# Fitting a minibinder to the loops of a PrcB family protein

A leucine on a proline-rich loop marks this site, offering a partner both its hydrophobic side chain and its backbone. It belongs to the target, a protease complex subunit PrcB family protein from a Bacillota bacterium.

Target sequence: MGILCEVPFSTVDRVGRRQPGFSVVLSRKELVQLWAGLWQPPALPTIDFSRSCLVAAFMGEQPTGGYSVTITRIQAYERQVLVDLMVKKPAEDDPVPLVATFPGHLVEAPLDALPRGDVQFLFRGQEGPLGQLEVSL

Starting minibinder, 73 residues: MSFDEHKALLIAYFSALAGKVRTGPLHRLIPPTDGDGYVEMVRRTRTPDQLDQAEAISREFEADYYRKLAAAQ

The predicted pose of the binder on its target:
Amino acid sequence: MGILCEVPFSTVDRVGRRQPGFSVVLSRKELVQLWAGLWQPPALPTIDFSRSCLVAAFMGEQPTGGYSVTITRIQAYERQVLVDLMVKKPAEDDPVPLVATFPGHLVEAPLDALPRGDVQFLFRGQEGPLGQLEVSL
Amino acid sequence: MSFDEHKALLIAYFSALAGKVRTGPLHRLIPPTDGDGYVEMVRRTRTPDQLDQAEAISREFEADYYRKLAAAQ
């Protein structure tokens, strides 16, 4: 019987890419690869991958503004990491700019708050699971 | 000022900005048609509250445009 533990995290950036999806970044090599695929990427962040990982969620290309994705909670349980997302879409009558947007959220989390070995990252929205990744920590 | 009068003024203002974006130097950072997308948002408003929201969103775009323009010079 395991214990559900909160994992602290902080925002690295709110940038996106054309393809929707999730990533867990464990090395500078993987960070560079992720950054090369971003839409109009900012400067490459400095992350100490001996102590931290980066967790990313991307909505992919959206037809207008008014969309967002935010990582709101990360919890560890046994060999699972539960990543909660708040996904926002514009309401029918919301004014939104008619420009393509690429919502995303990238956070840094400490490795010593995460389980070791083969770990399942489960990404959950307000209405249930959105995706999963198998990661070796 | 009436809703129609206020909306017409904002459309004129942001249409001028959209023209600057289309012909300006920031095409690698801001697609040249983005300003037009903001003008169309303003055109689609039907209530004063929507117009106020559209104005706020468009002014954030304007601020970002000039910030990027200043950094590129």

Every structure and outcome here reflects a computed view of the interface, with nothing measured at the bench.

That leucine is target Leu98. From the binder's second helix, Gly37 hydrogen-bonds to it backbone to backbone, while Glu40 and Arg44 rest against it. Binder Asp34, Tyr38 and Met41 cover the surrounding stretch, target Pro95 to Val99. The binder's third helix meets target Asp93, Pro95 and Pro97, and a binder loop reaches target Gln40 on a separate loop. All replacements are in the binder, and only improvements carry forward.

## Step 1

With p.Pro31Glu/p.Glu40Asp/p.Arg44Tyr introduced, predicted affinity falls steeply. Binder Glu40 and Arg44 had flanked target Leu98, with loop residue Pro31 grazing target Gln40, but the variant cannot be placed reliably. A shorter acid and a rigid ring may enclose the leucine poorly, though losing the proline could also matter.

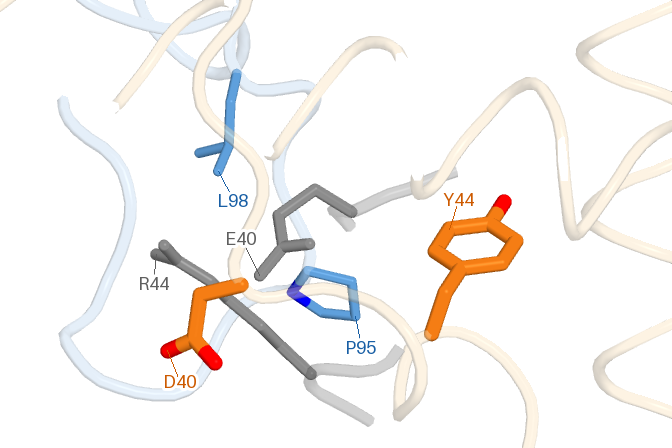
Binder p.Arg44Tyr/p.Glu40Asp overlaid on the earlier pose, with old side chains gray, new ones orange, and target Pro95 and Leu98 blue. Each close-up shows one of several predicted models, with close polar atoms joined by dashes; only those that persist from model to model count as bonds in the text.

## Step 2

Compared with the starting design, p.Leu29Gln/p.Tyr38Met produces much looser predicted binding. No dependable pose emerges. Binder Leu29 bonded to target Gln40 through its backbone, which glutamine could also do, so suspicion falls on losing the Tyr38 ring that lay against target Pro97 and Val99.

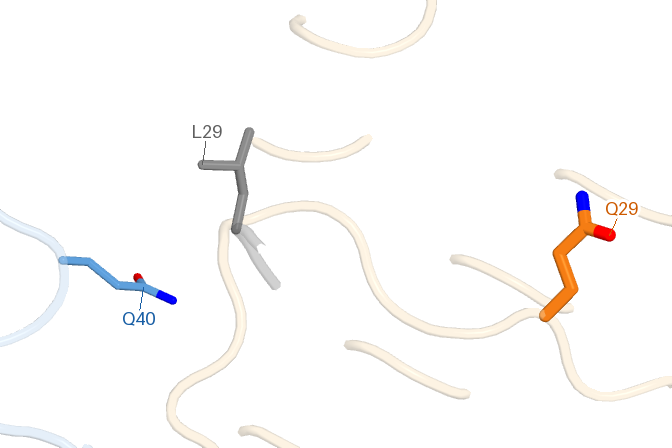
Binder p.Leu29Gln beside target Gln40, overlaid on the earlier pose.

## Step 3

No real effect on affinity is expected from p.Arg28Gln/p.Leu29Phe. Binder position 28 still only brushes target Gln40, and Phe29 keeps the backbone hydrogen bond to it. A main-chain contact plausibly tolerates this exchange of hydrophobic side chains. The starting design stays.

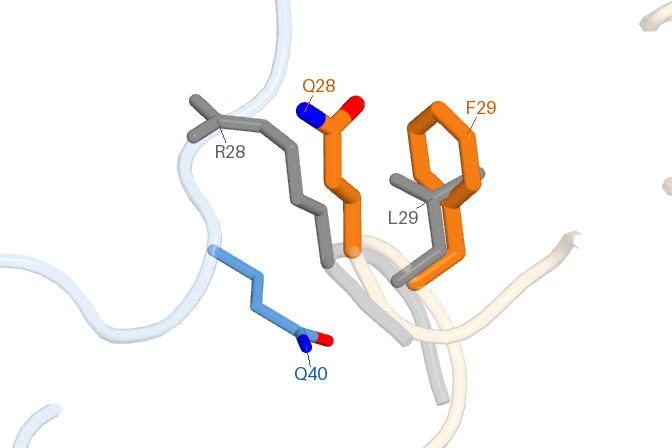
Binder p.Leu29Phe/p.Arg28Gln beside target Gln40.

## Step 4

Honestly, p.Tyr38Asn/p.Glu40Phe/p.Ile57Leu looks like a large setback in the prediction. Binder Tyr38 and third-helix Ile57 had converged on target Pro97, with Glu40 against target Leu98; now the binder's placement is uncertain. Small, polar asparagine seems a poor cover for proline, but its share is not isolated.

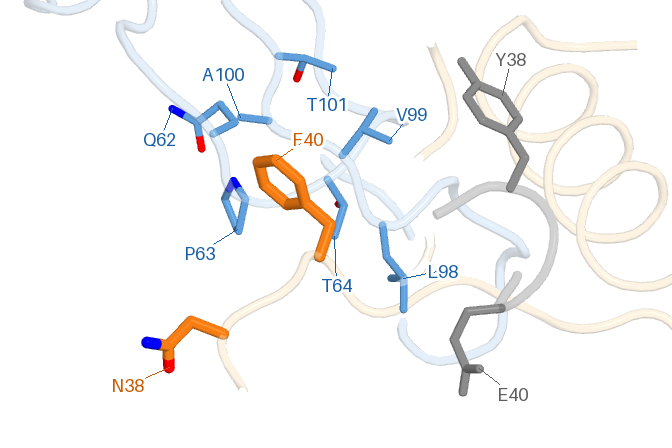
Binder p.Glu40Phe/p.Tyr38Asn overlaid on the earlier pose, near target Gln62 to Thr64 and Leu98 to Thr101.

## Step 5

Against the best design so far, p.Tyr38His/p.Arg44Tyr/p.Ile57Val is predicted to bind far more weakly. Again there is no trustworthy pose. Histidine and valine both offer target Pro97 less nonpolar surface, and tyrosine may fit target Leu98 less readily than flexible arginine.

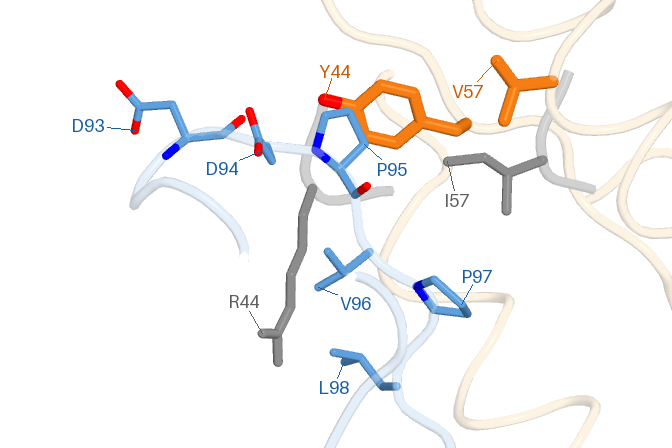
Binder p.Arg44Tyr/p.Ile57Val overlaid on the earlier pose, along target Asp93 to Leu98.

## Step 6

With p.His27Leu/p.Leu29Gly/p.Gln53Arg introduced, predicted affinity rises, and all three carry forward. On the binder's third helix, Arg53 keeps glutamine's contact with target Pro95 and adds a salt bridge to target Asp94, while neighbouring Ala54 settles against that proline. In the binder loop, Gly29 retains the backbone bond to target Gln40, and position 27 still makes no lasting contact. The charge pair is the likeliest explanation, though it is not tested alone.

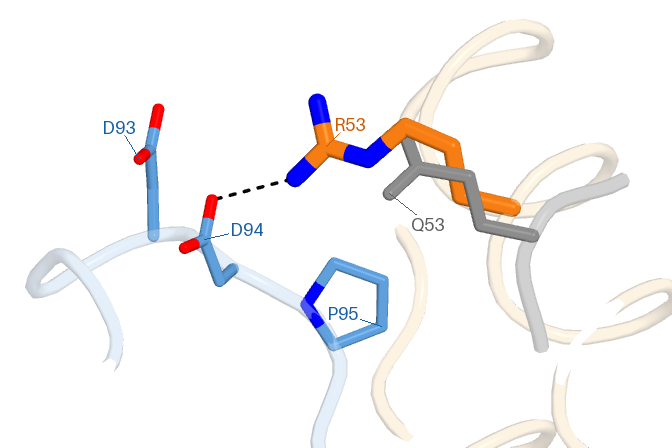
Binder p.Gln53Arg beside target Asp93, Asp94 and Pro95.

## Step 7

Compared with this new best, p.Arg28Met/p.Tyr38Val produces much looser modelled binding. The complex loses any convincing arrangement. Binder Arg28 only skimmed target Gln40 to Pro42, whereas Tyr38 covered target Pro97 and Val99. Valine, short and less comfortable in a helix, probably cannot stand in for that ring.

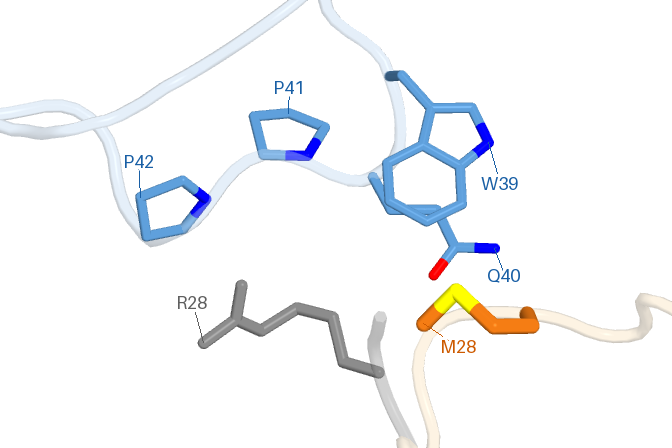
Binder p.Arg28Met overlaid on the earlier pose, near target Trp39 to Pro42.

## Step 8

The computed effect of p.Ile30Leu/p.Thr45Gly/p.Ala54Val on affinity is strongly detrimental. Binder position 30 still grazes target Gln40, Gly45 loses threonine's faint touch on target Pro95, and Val54 still meets that proline. However, the pose shifts, separating binder Tyr38 from target Val99 and breaking binder Gln50's hydrogen bond to the target Asp93 backbone. Extra bulk at 54 or a slacker loop at 45 could be responsible.

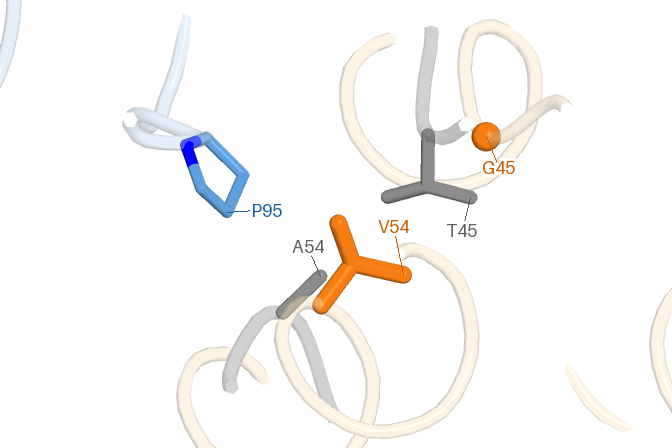
Binder p.Ala54Val/p.Thr45Gly around target Pro95.

## Step 9

Frankly, p.Asp34Glu/p.Thr45Val/p.Ala54Gly looks like a wash in the model and is not kept. Binder Glu34 meets target Val99 as aspartate did, though Tyr38 loses that contact. At target Pro95, binder position 45 stays marginal, Gly54 gives up most of alanine's contact, and Ile57 now engages, perhaps compensating.

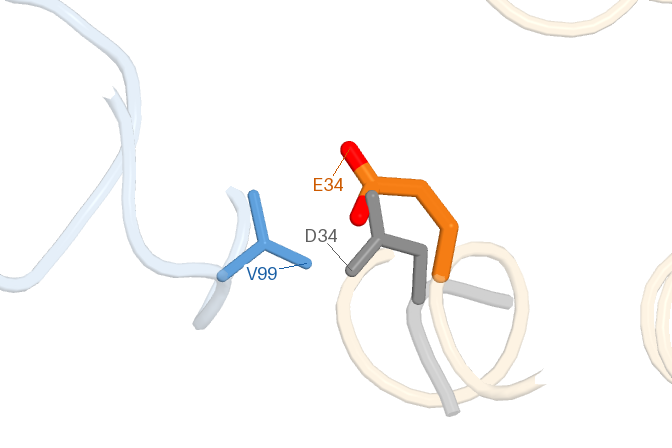
Binder p.Asp34Glu beside target Val99.

## Step 10

Against the best design so far, p.Tyr38Ile/p.Arg53Gln gives far weaker predicted binding. It removes both the ring over target Pro97 and Val99 and the charge paired with target Asp94. Either loss could matter, and no reliable pose remains to inspect.

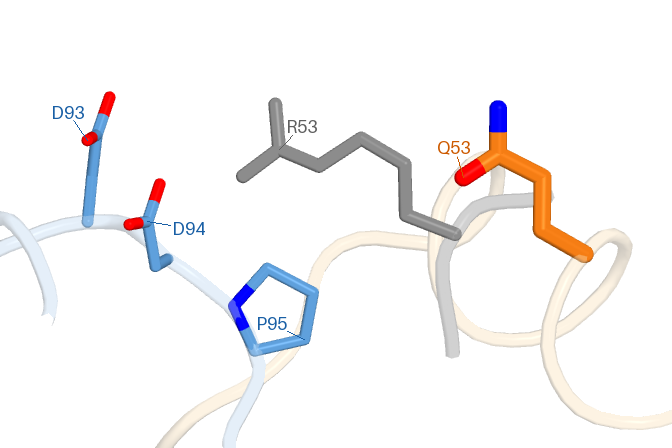
Binder p.Arg53Gln overlaid on the earlier pose, near target Asp93, Asp94 and Pro95.

## Step 11

With p.Gly29Tyr/p.Arg44Lys introduced, expected affinity falls. Binder Tyr29 preserves the backbone bond to target Gln40, but Lys44 hardly reaches target Leu98, where arginine had rested. Lysine lacks arginine's broad, flat tip, which may matter here, although added bulk in the loop could contribute.

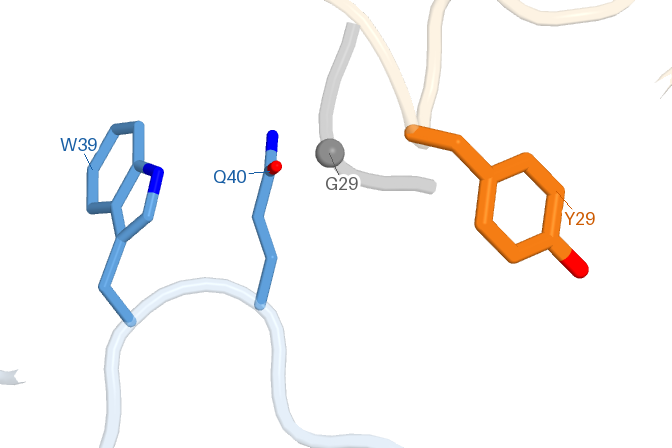
Binder p.Gly29Tyr beside target Trp39 and Gln40.

## Step 12

Compared with the best design so far, p.Glu40Phe/p.Arg53His produces much looser predicted binding. Binder Phe40 still lies against target Leu98. His53, shorter than arginine and mostly neutral, loses both target Asp94 and Pro95, and binder Gln50 releases the target Asp93 backbone. The visible damage thus points to the third helix.

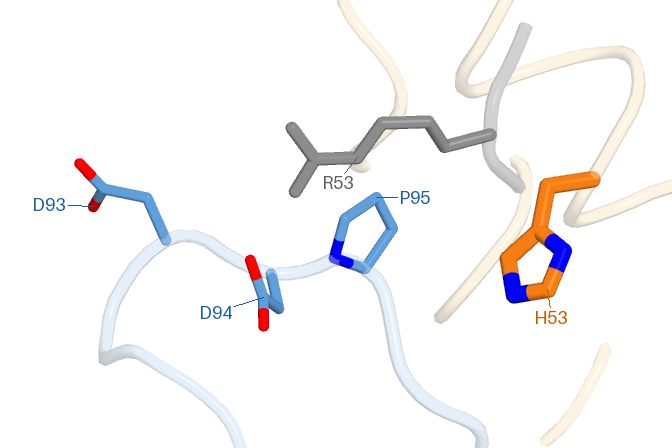
Binder p.Arg53His near target Asp93, Asp94 and Pro95.

## Step 13

The predicted effect of p.Lys20Arg/p.Pro48Leu on affinity is beneficial, and both carry forward. Neither position 20, in the binder's first helix, nor 48, in its third, holds a lasting target contact before or after. The contacts do not explain this gain; an effect on the binder's own fold is only a guess.

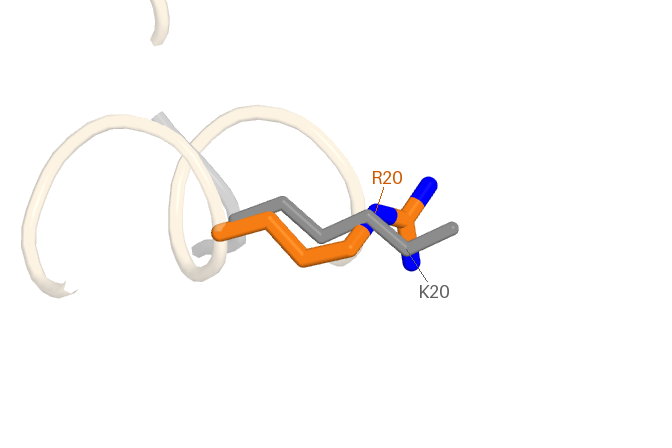
Binder p.Lys20Arg, with no target residue close enough to draw.

## Step 14

Honestly, p.Leu27Ile/p.Arg28Glu looks like a move backward in the prediction. In the best design so far, binder Arg28 now hydrogen-bonds to the target Gln40 backbone and leans on target Pro42. Glutamate merely brushes that glutamine, perhaps because it is shorter and cannot donate the bond. Binder position 27 remains uninvolved at the interface.

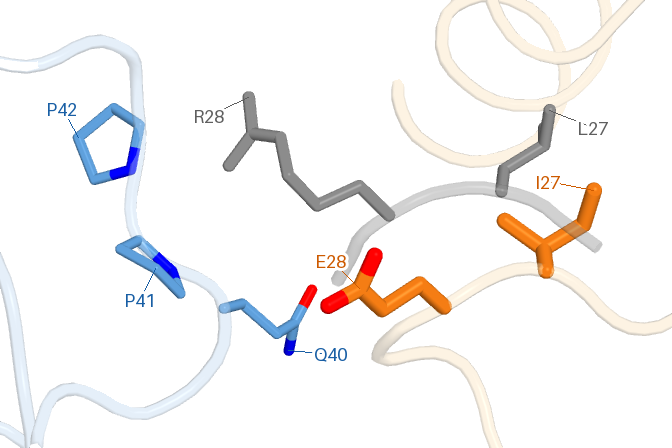
Binder p.Arg28Glu/p.Leu27Ile near target Gln40, Pro41 and Pro42.

## Step 15

Against the best design so far, p.Gly29Leu/p.Arg53Gln is computed to bind far more weakly. Both are reversions. Binder Leu29 keeps its backbone bond, but neighbouring Arg28 loses its hold on target Gln40 and Pro42. Binder Gln53 stays on target Pro95 without the salt bridge, while Gln50 gains contact with that proline and Ala54 loses it. Since Leu27 remains, the gain in step 6 probably depends on Gly29, Arg53 or both.

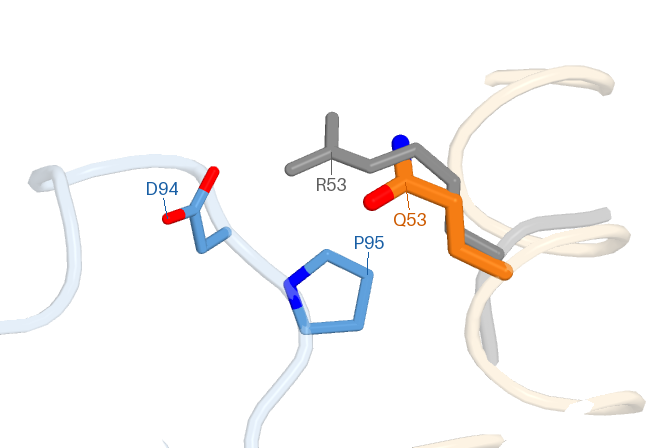
Binder p.Arg53Gln beside target Asp94 and Pro95.

## Step 16

With p.Arg28Lys/p.Met41Glu introduced, modelled affinity drops sharply. The binder adopts a different pose, and Lys28 keeps none of arginine's contacts. Binder Met41 had spanned target Pro95, Val96 and Pro97; glutamate retains Pro97 and hydrogen-bonds to the target Leu98 backbone. That bond probably cannot repay the cost of setting a charge against a nonpolar stretch.

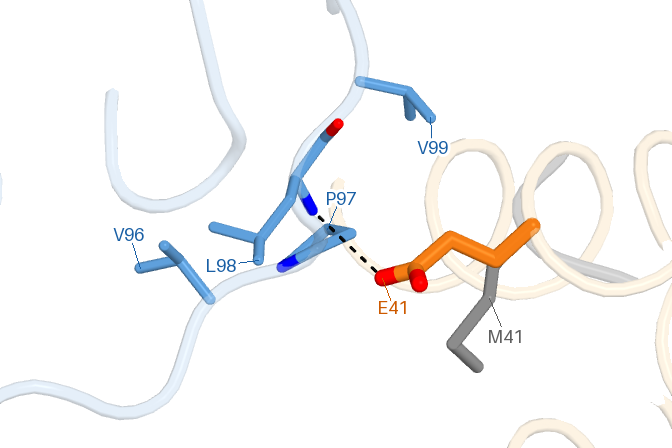
Binder p.Met41Glu along target Val96 to Val99, with the old binder overlaid on the new pose.

## Step 17

Compared with the best design so far, p.Leu27Met/p.Gly37Arg/p.Tyr38Asn produces far looser predicted binding. No credible placement survives. Binder Leu27 had no lasting contact, but Gly37 sat backbone to backbone with target Leu98, an approach arginine might obstruct. The simultaneous loss of binder Tyr38 from target Pro97 and Val99 prevents singling out a cause.

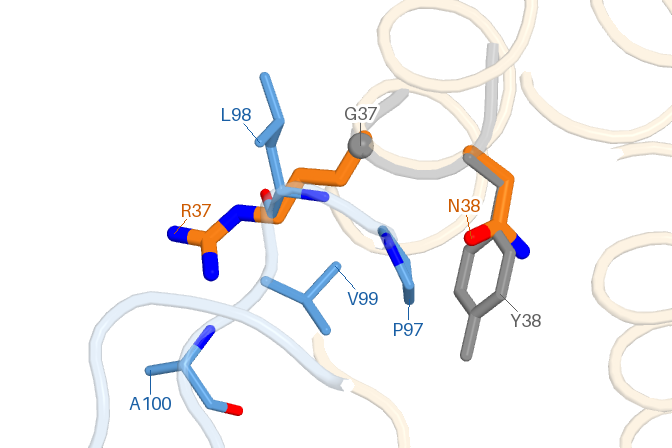
Binder p.Gly37Arg/p.Tyr38Asn overlaid on the earlier pose, along target Pro97 to Ala100.

## Step 18

The expected effect of p.Arg44Lys/p.Ser58Val on affinity is detrimental. This time binder Lys44 stays against target Leu98, and third-helix position 58 has no persistent contact either way, so the contacts leave the loss unexplained. Both Lys44 variants fare worse, hinting at a preference for arginine.

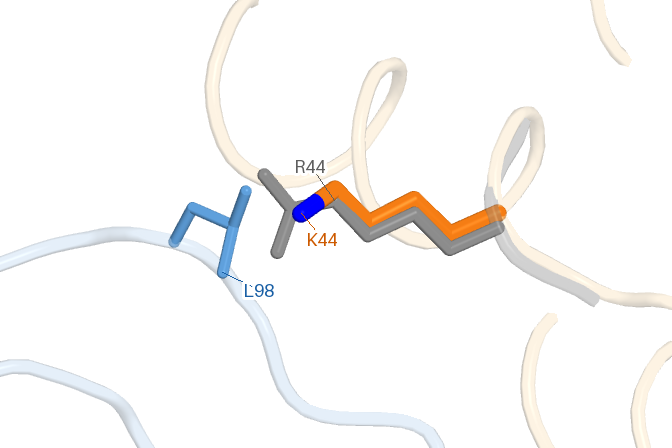
Binder p.Arg44Lys beside target Leu98.

## Step 19

In truth, p.Pro31Gln/p.Glu40Gln looks like a draw in the prediction and is not kept. Binder Gln31 trades proline's contact with target Trp39 for light touches on target Trp39 and Gln40. The binder's own Gln40 still rests on target Leu98, suggesting that this contact needs no negative charge.

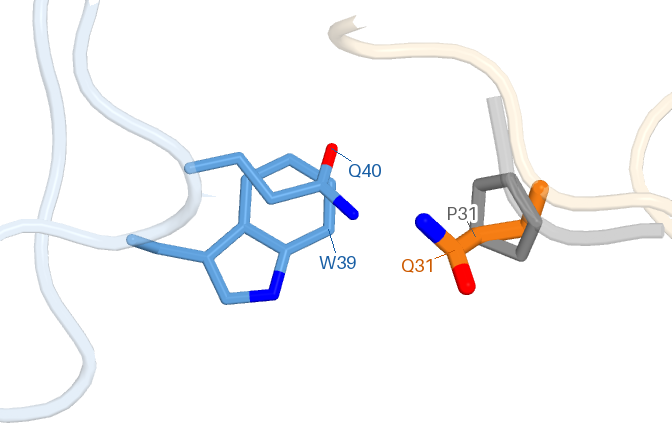
Binder p.Pro31Gln beside target Trp39 and Gln40.

## What this target wants

The overall best design comes from step 13. It carries p.Lys20Arg/p.His27Leu/p.Leu29Gly/p.Pro48Leu/p.Gln53Arg and is predicted to bind far better than the start, with a confidently modelled interface.

Final sequence: MSFDEHKALLIAYFSALAGRVRTGPLLRGIPPTDGDGYVEMVRRTRTLDQLDRAEAISREFEADYYRKLAAAQ

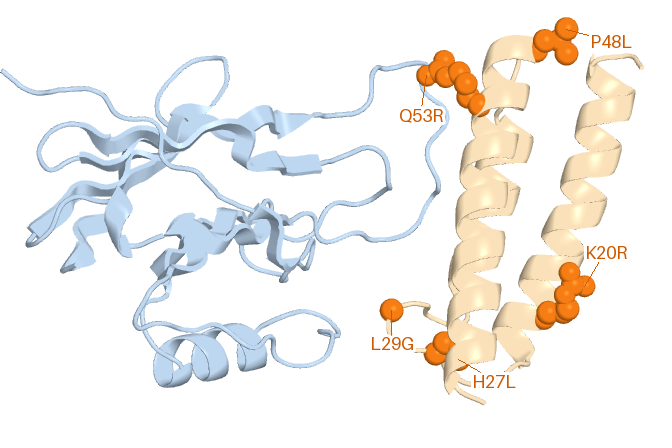
The final complex, with the target pale blue, the binder pale orange and side chains that differ from the start as orange spheres.

The predictions favor a largely nonpolar cradle for target Pro95 to Val99, though replacements always came in groups, so each preference is an inference. In the binder, that means tyrosine at 38, a flexible hydrophobic methionine at 41 and isoleucine at 57. Every variant lacking Tyr38 loses a reliable pose. Around target Leu98, they favor binder Gly37 for the close backbone approach, glutamate or glutamine at 40, and arginine at 44.

At the acidic end of that loop, they favor binder Arg53, long enough to cover target Pro95 and pair with target Asp94, supported by Gln50 and a small residue at 54. Facing target Trp39 to Pro42, the favored binder loop has Arg28 as a hydrogen-bond donor and Gly29 contributing its backbone.

The predictions argue against removing the binder's tyrosine at 38, putting charge at 41, adding bulk at 37 or 54, or giving up the arginines at 44 and 53.